Designing a nanobody against a PaaI family thioesterase

The surface of this PaaI family thioesterase from Pseudomonadota posed a problem of mixed chemistry. Along its helices and the neighbouring strands and loops, leucine, isoleucine and methionine lay among glutamines and arginines. A binder to such a site has to cover hydrocarbon without leaving polar groups stranded, cut off from water and short of a partner.

The target sequence was: MTENVGQQLTQIGQGRLPGHMGIVFTDAGDGWIEAEMPVRPEIMTAHGYLHAASVIALADTACGFGCMRSLPEGAQSFTTIELKSNYLGTARDGVVQTRAELQHGGRMTQVWDAVVTHQETGKKMALFRCTQMILYPRG

The starting binder, a nanobody (VHH) of 116 residues, was: QVQLQESGGGLVQAGGSLRLSCAASGNISIFLNMGWYRQAPGKEREFVAGIAGGYTIYADSVKGRFTISRDNAKNTVYLQMNSLKPEDTAVYYCAALDKRTFESYWGQGTQVTVSS

Folding the sequences together gives this model.
């Protein structure tokens, strides 16, 4: 993904959840996309750790944009029907990043995996999977 | 292939106004978003304003002074720039992102120069 496309994708989320979370897209290719998010007090738990829901926001946003880039011919959009996250660690500072990868690119559904890591340490923070239902125009 | 062409740039005194236009050669409904970016000499290109699905977004440095708008019938996006400052001097680029393919489209740019 060129710097220009990354900048344009990041702009779409401004004034919406991805922008409020500080999510920035850094790279993309066929069947994958990468994004990162600074750890800030506003997206932490009351106890000072990156909120589990904030981790989901990063991973789900990346998978959703990945899905949009991978829509089959004739498709209009998608909707997420399921997501799951297993948490392996947390963060109090720095940047968290994710690489979302397409696992199934069907006509009616897509399945995406995303691994969230702490950028500075390389430590895995979460394993994430989601399923999107692909939406087509009625005619 | 859709092409984007900016116009309306020029020289203006500080405190003045300019209106930039970005005319598309085709139907702008294919775009997820359209927006304006600018690049001053020796600096990185930066986001100025964007419009997506009826929502507008502005860089902090231009909020309250610049207004982005869209005329779907004319396939044109506008940037109304008021209360211009010398710091606004830059080449202004129109850009759009295809909503299906995420292919990026850019105009050639229009120079805006704000004199003190």
């Amino acid at each position: 993904m060129t710097e220009n496309v990354g900048q344009q994708l990041t702009q779409i989320g401004q004034g919406r959840l991805p922008g409020h979370m500080g999510i920035v897209f850094t790279d993309a290719g066929d069947g994958w996309i990468e994004a990162e998010m600074p750890v800030r007090p506003e997206i932490m738990t009351a106890h000072g750790y990156l909120h589990a829901a904030s981790v989901i926001a990063l991973a789900d946003t990346a998978c959703g944009f990945g899905c949009m880039r991978s829509l089959p011919e004739g498709a209009q959009s998608f909707t997420t029907i399921e997501l799951k996250s297993n948490y392996l660690g947390t963060a109090r500072d720095g940047v968290v990043q994710t690489r979302a990868e397409l696992q199934h690119g069907g006509r009616m559904t897509q399945v995406w995996d995303a691994v969230v890591t702490h950028q500075e340490t390389g430590k895995k923070m979460a394993l994430f999977r989601c399923t999107q239902m692909i939406l087509y125009p009625r005619g | 292939q859709v092409q984007l062409q900016e116009s309306g740039g020029g020289l203006v005194q500080a405190g003045g106004s300019l209106r930039l236009s970005c005319a598309a050669s085709g139907n702008i409904s294919i775009f997820l978003n359209m927006g304006w970016y600018r690049q001053a000499p020796g600096k990185e290109r930066e986001f100025v304003a964007g419009i997506a699905g009826g929502y507008t977004i502005y860089a902090d440095s231009v909020k309250g002074r610049f207004t982005i708008s869209r005329d779907n019938a004319k396939n044109t996006v506008y940037l109304q720039m008021n209360s211009l400052k010398p710091e606004d001097t830059a080449v202004y680029y129109c850009a759009a992102l295809d909503k299906r393919t995420f292919e990026s489209y850019w105009g050639q740019g229009t120079q805006v120069t704000v004199s003190s």

Residues are numbered sequentially along each chain, not by an antibody scheme. All structures and binding changes came from a computer model's assessment of each variant, and none was measured. At each step a script edited the incumbent, the best design up to that point, and the result was compared with it. The starting design had no reliably predicted way of sitting on the target.

1. Predicted binding with R100L worsened. This edit in CDR3, the binder's third recognition loop, replaced a long, positively charged side chain with a shorter hydrocarbon. Neither version could be placed on the target with confidence, so no contact could explain the decline. The starting design remained the incumbent.

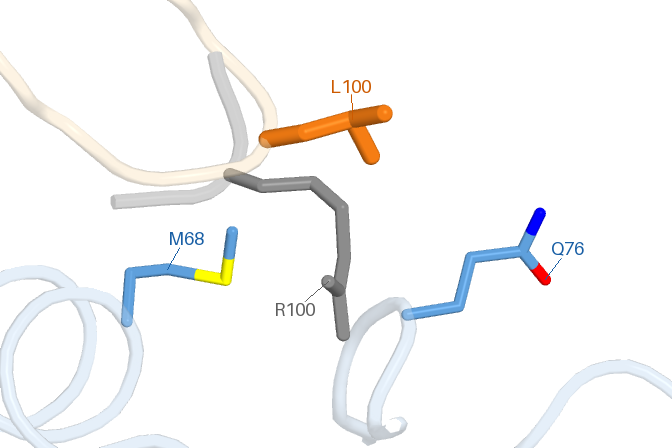
R100L is shown near target M68 and Q76 with the two designs superimposed, the old side chain in gray, the new one in orange and target residues in blue. The close-ups each come from a single predicted structure, whose polar contacts are dashed; the text follows the consensus of the predictions, so the two can differ.

2. Summary for N33T: a neutral change in predicted binding. Asparagine and threonine are both small and polar, so this CDR1 edit altered the local chemistry only modestly. The binder's placement stayed uncertain, and the edit was not kept.

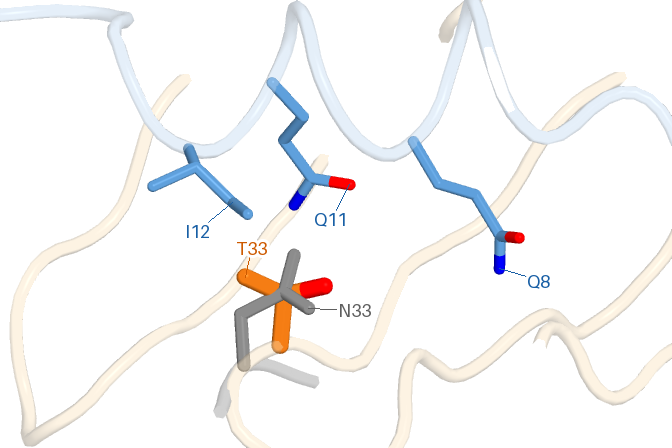
N33T is shown with target Q8, Q11 and I12.

3. Put simply, L97T was predicted to make the binder stick to the target less tightly. Threonine took hydrocarbon away from this CDR3 position and added a hydroxyl. That may have removed useful packing surface, but with no trustworthy complex before or after, the idea could not yet be checked. The starting design stayed in place.

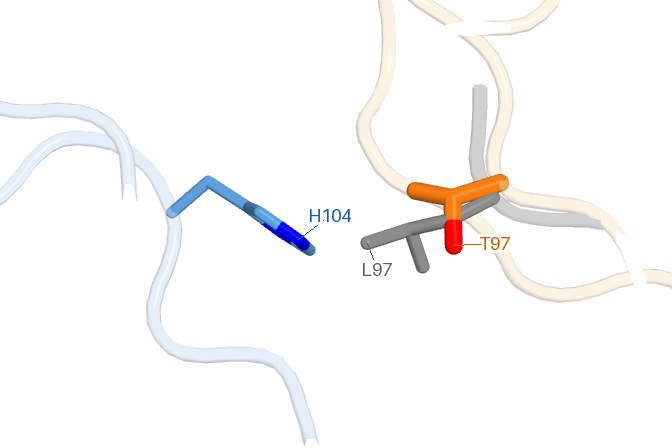
L97T is shown near target H104, with the two designs superimposed.

4. Predicted binding with N33L improved greatly. The binder now settled into a credible pose, with its new leucine against Q8 and I12 on a helix near the target's N terminus. Leucine can cover both the branched hydrocarbon of isoleucine and the methylene groups in the stem of glutamine. Since threonine had made no difference at the same position, the likely lesson was that this patch needed a larger, nonpolar side chain. N33L was carried forward.

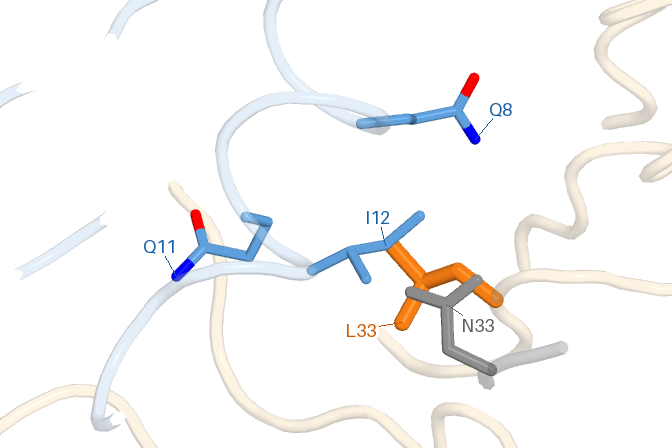
N33L is shown with target Q8, Q11 and I12.

5. Summary for T101D: an improvement in predicted binding. Before and after the edit, this CDR3 residue made a hydrogen bond to target R69 through its backbone. Meanwhile, binder R100 lost its hydrogen bonds to the backbone of target L71, P72 and A75, so the contacts alone did not explain the gain. A negative charge near an arginine may have been favorable, although no salt bridge appeared at this stage. T101D joined N33L in the incumbent.

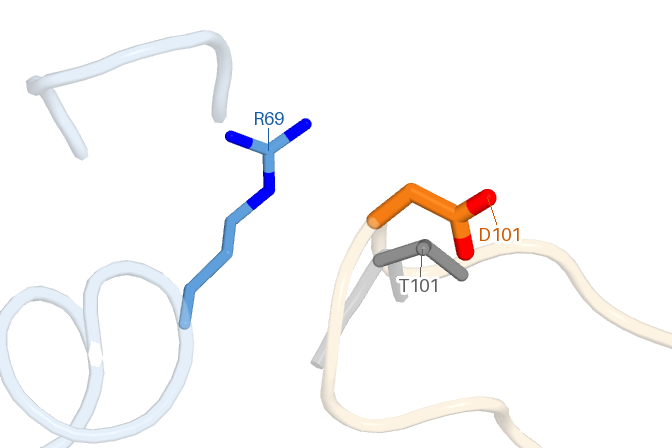
T101D is shown with target R69.

6. Put simply, F102K was predicted to make the binder hold the target far less tightly. The CDR3 phenylalanine had nestled against target L9, A28, I33 and R69, drawing together residues from helices and strands. Lysine gave these up for a salt bridge with target D27. Elsewhere, binder R45 picked up target M1, but binder L32 left target F65 and binder W106 left target N4. An ion pair, which must compete with water, was apparently poor payment for a well-packed aromatic ring. The edit was dropped.

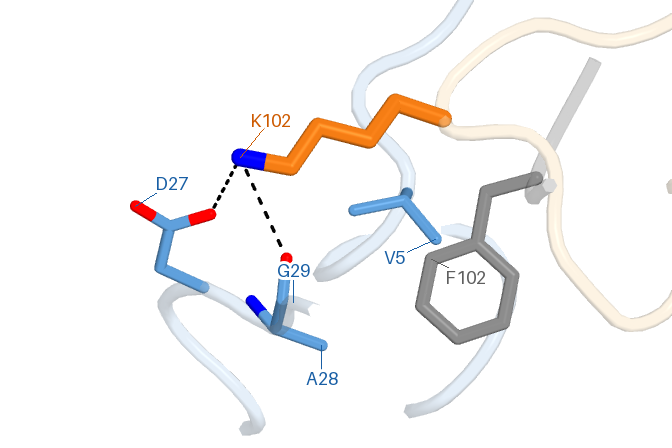
F102K is shown with target V5, D27, A28 and G29, with the two designs superimposed.

7. With Y55L and R100G together, predicted binding worsened sharply. In the incumbent, Y55 in CDR2 had hydrogen-bonded to the backbone of target I12 and lain against target R16, while binder R100 only grazed target R69. The variant had no dependable pose. Leucine lacks a side-chain hydrogen-bonding group, and glycine may have loosened CDR3, but the damage could not be divided between them. Neither edit was kept.

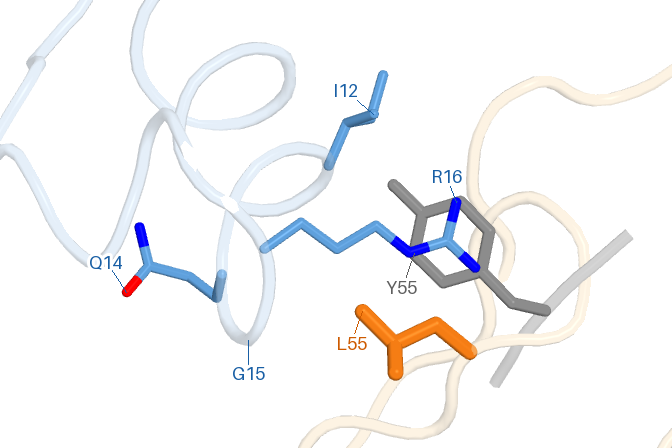
Y55L is shown with target I12, Q14, G15 and R16.

8. Summary for Y55R: a setback for predicted binding. Arginine preserved the hydrogen bond to the backbone of target I12, added another to the backbone of Q14 and still packed against R16. However, it brought its own positive charge close to that target arginine, and binder I57 lost contact with target I12. Repulsion and poorer packing probably outweighed the extra hydrogen bonding. Tyrosine, which offered both a donor and a flat face without a charge, was retained.

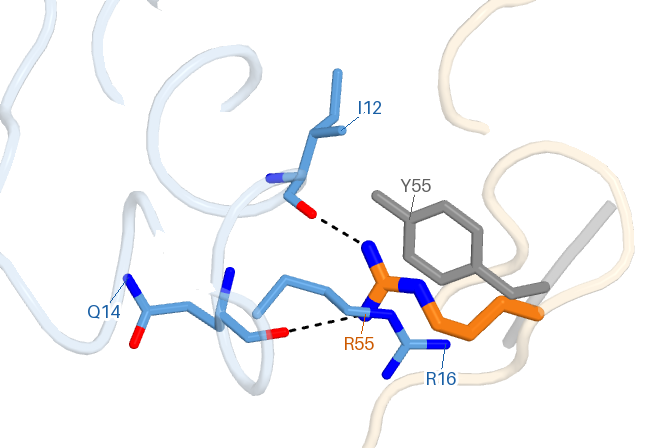
Y55R is shown with target I12, Q14 and R16.

9. Put simply, L33Y was expected to loosen the binder's grip. Leucine in the incumbent touched target Q8, Q11 and I12, and tyrosine touched the same residues, so the contacts gave no direct explanation. A rigid ring with a polar tip may have fitted the helix surface less comfortably. Taken with the asparagine and threonine results, this suggested that a medium-sized aliphatic group suited the position best. Leucine stayed.

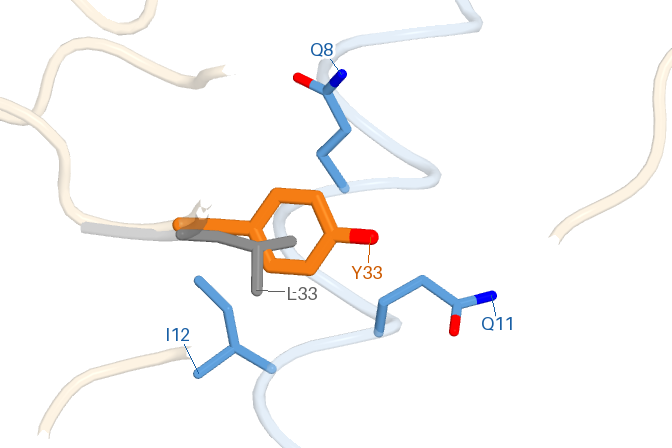
L33Y is shown with target Q8, Q11 and I12.

10. Predicted binding with Y55R and K99Q worsened. Binder R55 again bonded to the backbone of target I12 and Q14 while crowding the like charge of R16. In CDR3, K99 had packed against target M68, whereas glutamine only brushed M68, L71 and Q76. The binder's framework residue R45 gained a hydrogen bond to target N4. Because Y55R had been a setback alone, it could have accounted for this result, leaving the effect of K99Q unclear. The pair was discarded.

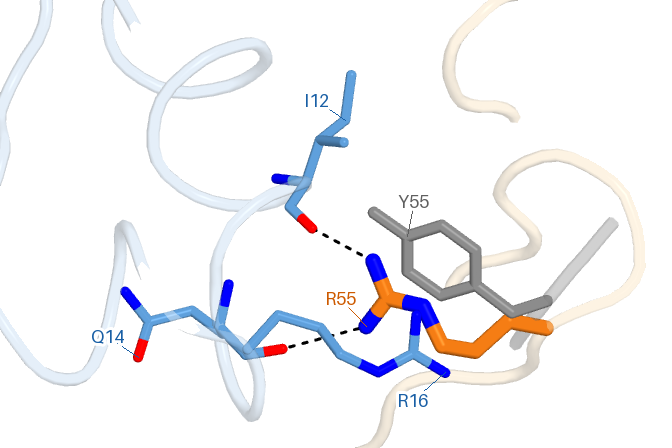
Y55R is shown with target I12, Q14 and R16.

11. Summary for L33Q with L97D: a large setback in the prediction. Both leucines had rested on the same target helix, L33 against Q8, Q11 and I12, and L97 against V5, Q8 and L9. With an amide and a carboxylate in their places, the model could no longer position the binder reliably. Burying such groups against hydrocarbon costs them their water, a plausible cause, though neither edit was tested alone. The incumbent kept both leucines.

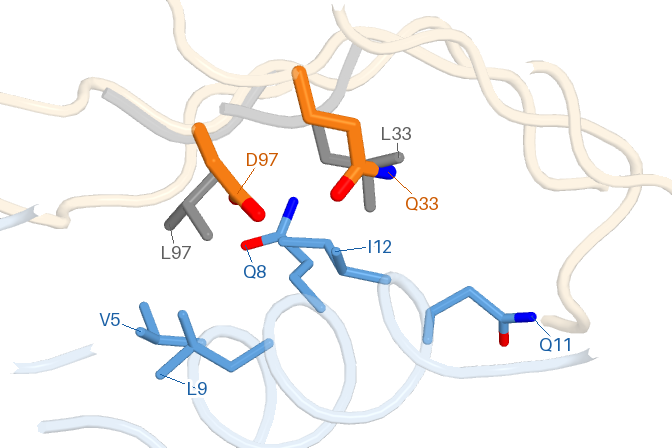
L33Q and L97D are shown with target V5, Q8, L9, Q11 and I12, with the two designs superimposed.

12. Put simply, K99F was predicted to weaken the binder's hold. Phenylalanine kept lysine's contact with target M68 and also reached L71, which looked attractive locally. But binder L32 came away from target F65, and binder D101 lost its backbone hydrogen bond to target R69. The ring may have won its own packing by shifting the surrounding loops, a reason to inspect the whole interface after any edit. It was not carried forward.

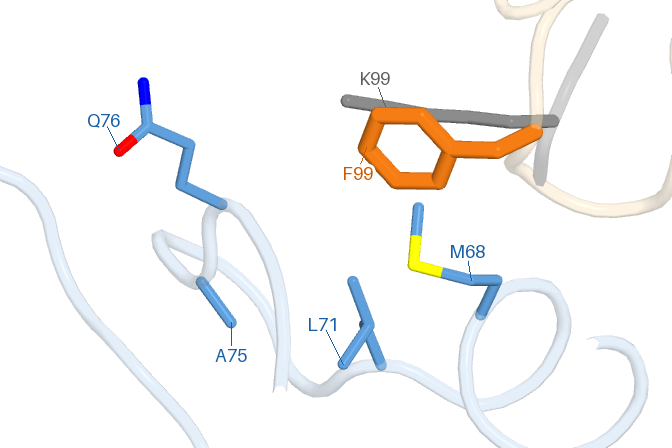
K99F is shown with target M68, L71, A75 and Q76.

13. Predicted binding with K99M fell steeply. Methionine resembles lysine in being long and flexible, and might have been expected to keep the packing against target M68. Instead, the predicted complex became unreliable, and the earlier contacts did not explain why. Both nonpolar replacements at this position had now fared badly, hinting that it preferred a polar tip despite its hydrophobic neighbour. The incumbent was unchanged.

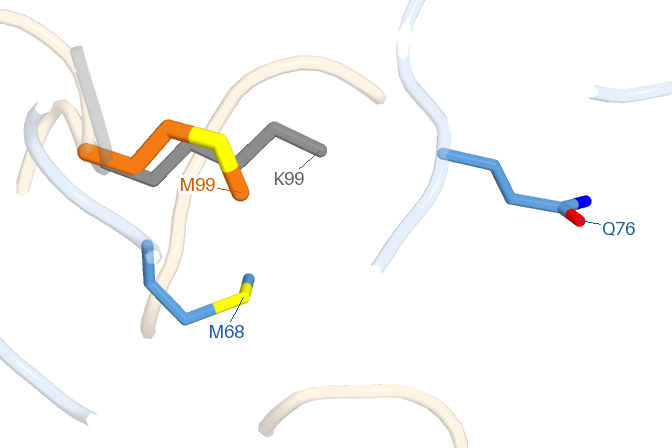
K99M is shown with target M68 and Q76.

14. Summary for G53F with K99Q: an improvement in predicted binding. Glycine in CDR2 had made no consistent contact, while phenylalanine packed against target I12. Binder Q99 traded lysine's packing on target M68 for light contact with M68, R69 and L71. The interface also rearranged: binder I30 reached target Q76, binder L32 left target I12 and F65, and binder D101 exchanged its backbone hydrogen bond with target R69 for a salt bridge. Covering I12 and pairing those charges were both plausible benefits, but neither edit could be credited separately. Both entered the incumbent.

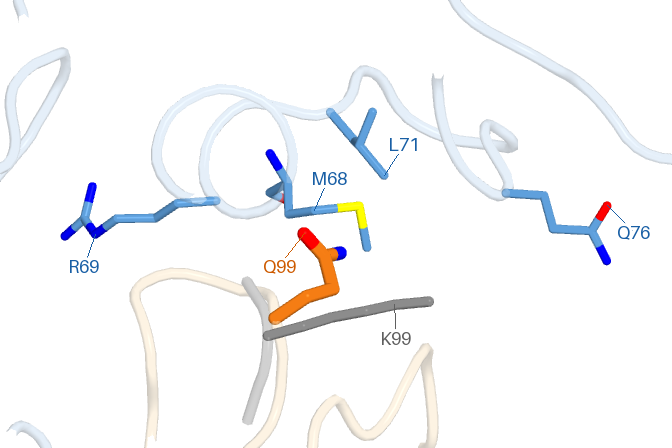
K99Q is shown with target M68, R69, L71 and Q76.

15. Put simply, L97Y was predicted to make the binder stick far less tightly. Leucine had fitted against target V5, Q8 and L9, and with tyrosine no convincing pose remained. The ring may have been too bulky, or its hydroxyl badly placed. Threonine had also done worse here, as had aspartate in a paired edit, so the position seemed to need both leucine's size and its nonpolar character. L97 was retained.

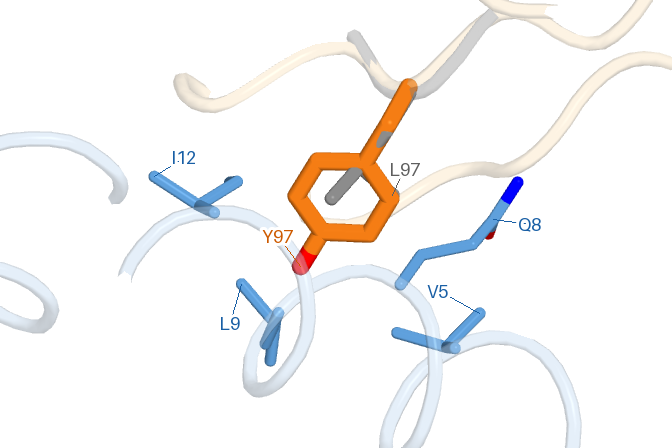
L97Y is shown with target V5, Q8, L9 and I12, with the two designs superimposed.

16. With L32S and L33F, predicted binding worsened greatly. These adjacent CDR1 leucines had served different helices, L32 touching target M68 and L33 touching target Q8, Q11 and I12. The variant could not be placed with any certainty. Serine removed hydrocarbon from one position while phenylalanine put a ring where tyrosine had already done poorly, and either or both could have been responsible. Neither was adopted.

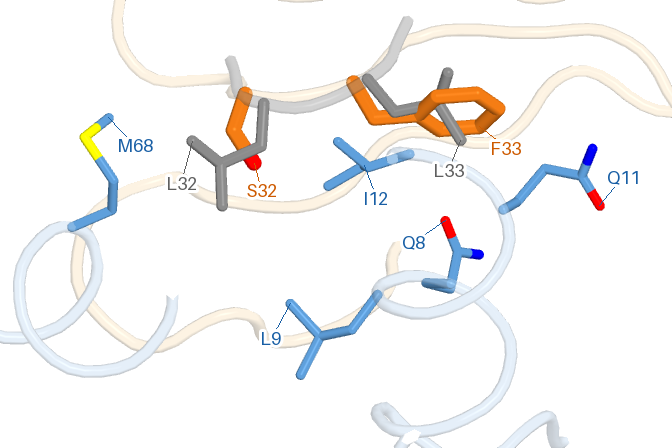
L32S and L33F are shown with target Q8, L9, Q11, I12 and M68.

17. Summary for F102L: a large setback for predicted binding. Phenylalanine had packed against target L9, A28, I33, F65 and R69. Leucine kept A28 and R69 and reached V5, but let go of L9, I33 and F65. Although binder Q99 now packed against target R69, binder D101 lost its salt bridge to that residue and binder I30 left target Q76. Together with the lysine result, this implied that hydrophobicity alone was insufficient and that the pocket needed the breadth of the ring. The edit was rejected.

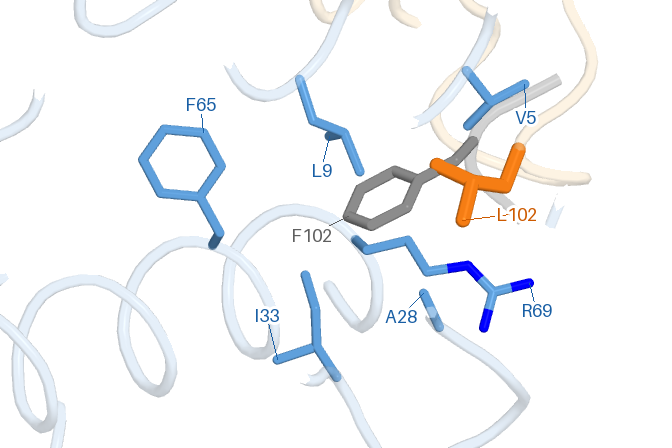
F102L is shown with target V5, L9, A28, I33, F65 and R69.

The best design overall was the one from step 14, carrying N33L, G53F, K99Q and T101D. It had a confidently modelled interface and was predicted to bind far better than the starting design.

Its sequence was: QVQLQESGGGLVQAGGSLRLSCAASGNISIFLLMGWYRQAPGKEREFVAGIAFGYTIYADSVKGRFTISRDNAKNTVYLQMNSLKPEDTAVYYCAALDQRDFESYWGQGTQVTVSS

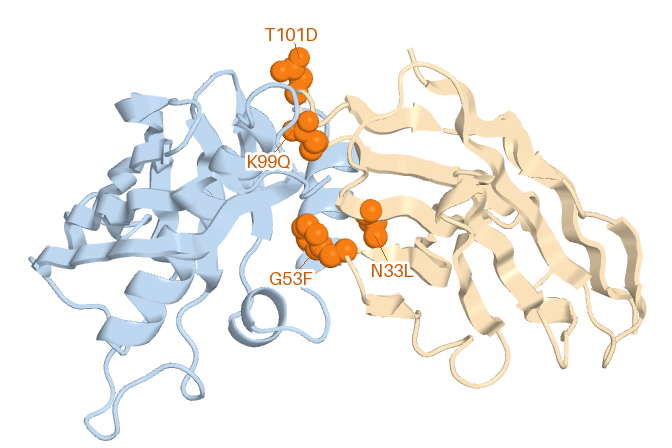
The whole final complex is shown with the target in pale blue, the binder in pale orange and the side chains that differ from the start as orange spheres.

Above all, the predictions favored nonpolar side chains of matching shape. Leucines at binder positions 33 and 97 covered the target helix from V5 to I12, and phenylalanine at 102 filled the pocket formed by target L9, A28, I33, F65 and R69. Binder A52, F53 and I57 gathered around target I12, while I30 and L32 met target Q76 and M68. The framework contributed too, with F47 against target Q11 and R45 and W106 at target N4, though these positions were never varied.

Around that core, the predictions favored well-placed polar groups: tyrosine at binder position 55, bonding to the target's I12 backbone beside R16, aspartate at 101 opposite target R69, and probably a polar residue at 99. They disfavored small polar or aromatic replacements for the leucines at 33 and 97, loss of the ring at 102, nonpolar side chains at 99, and a positive charge next to target R16.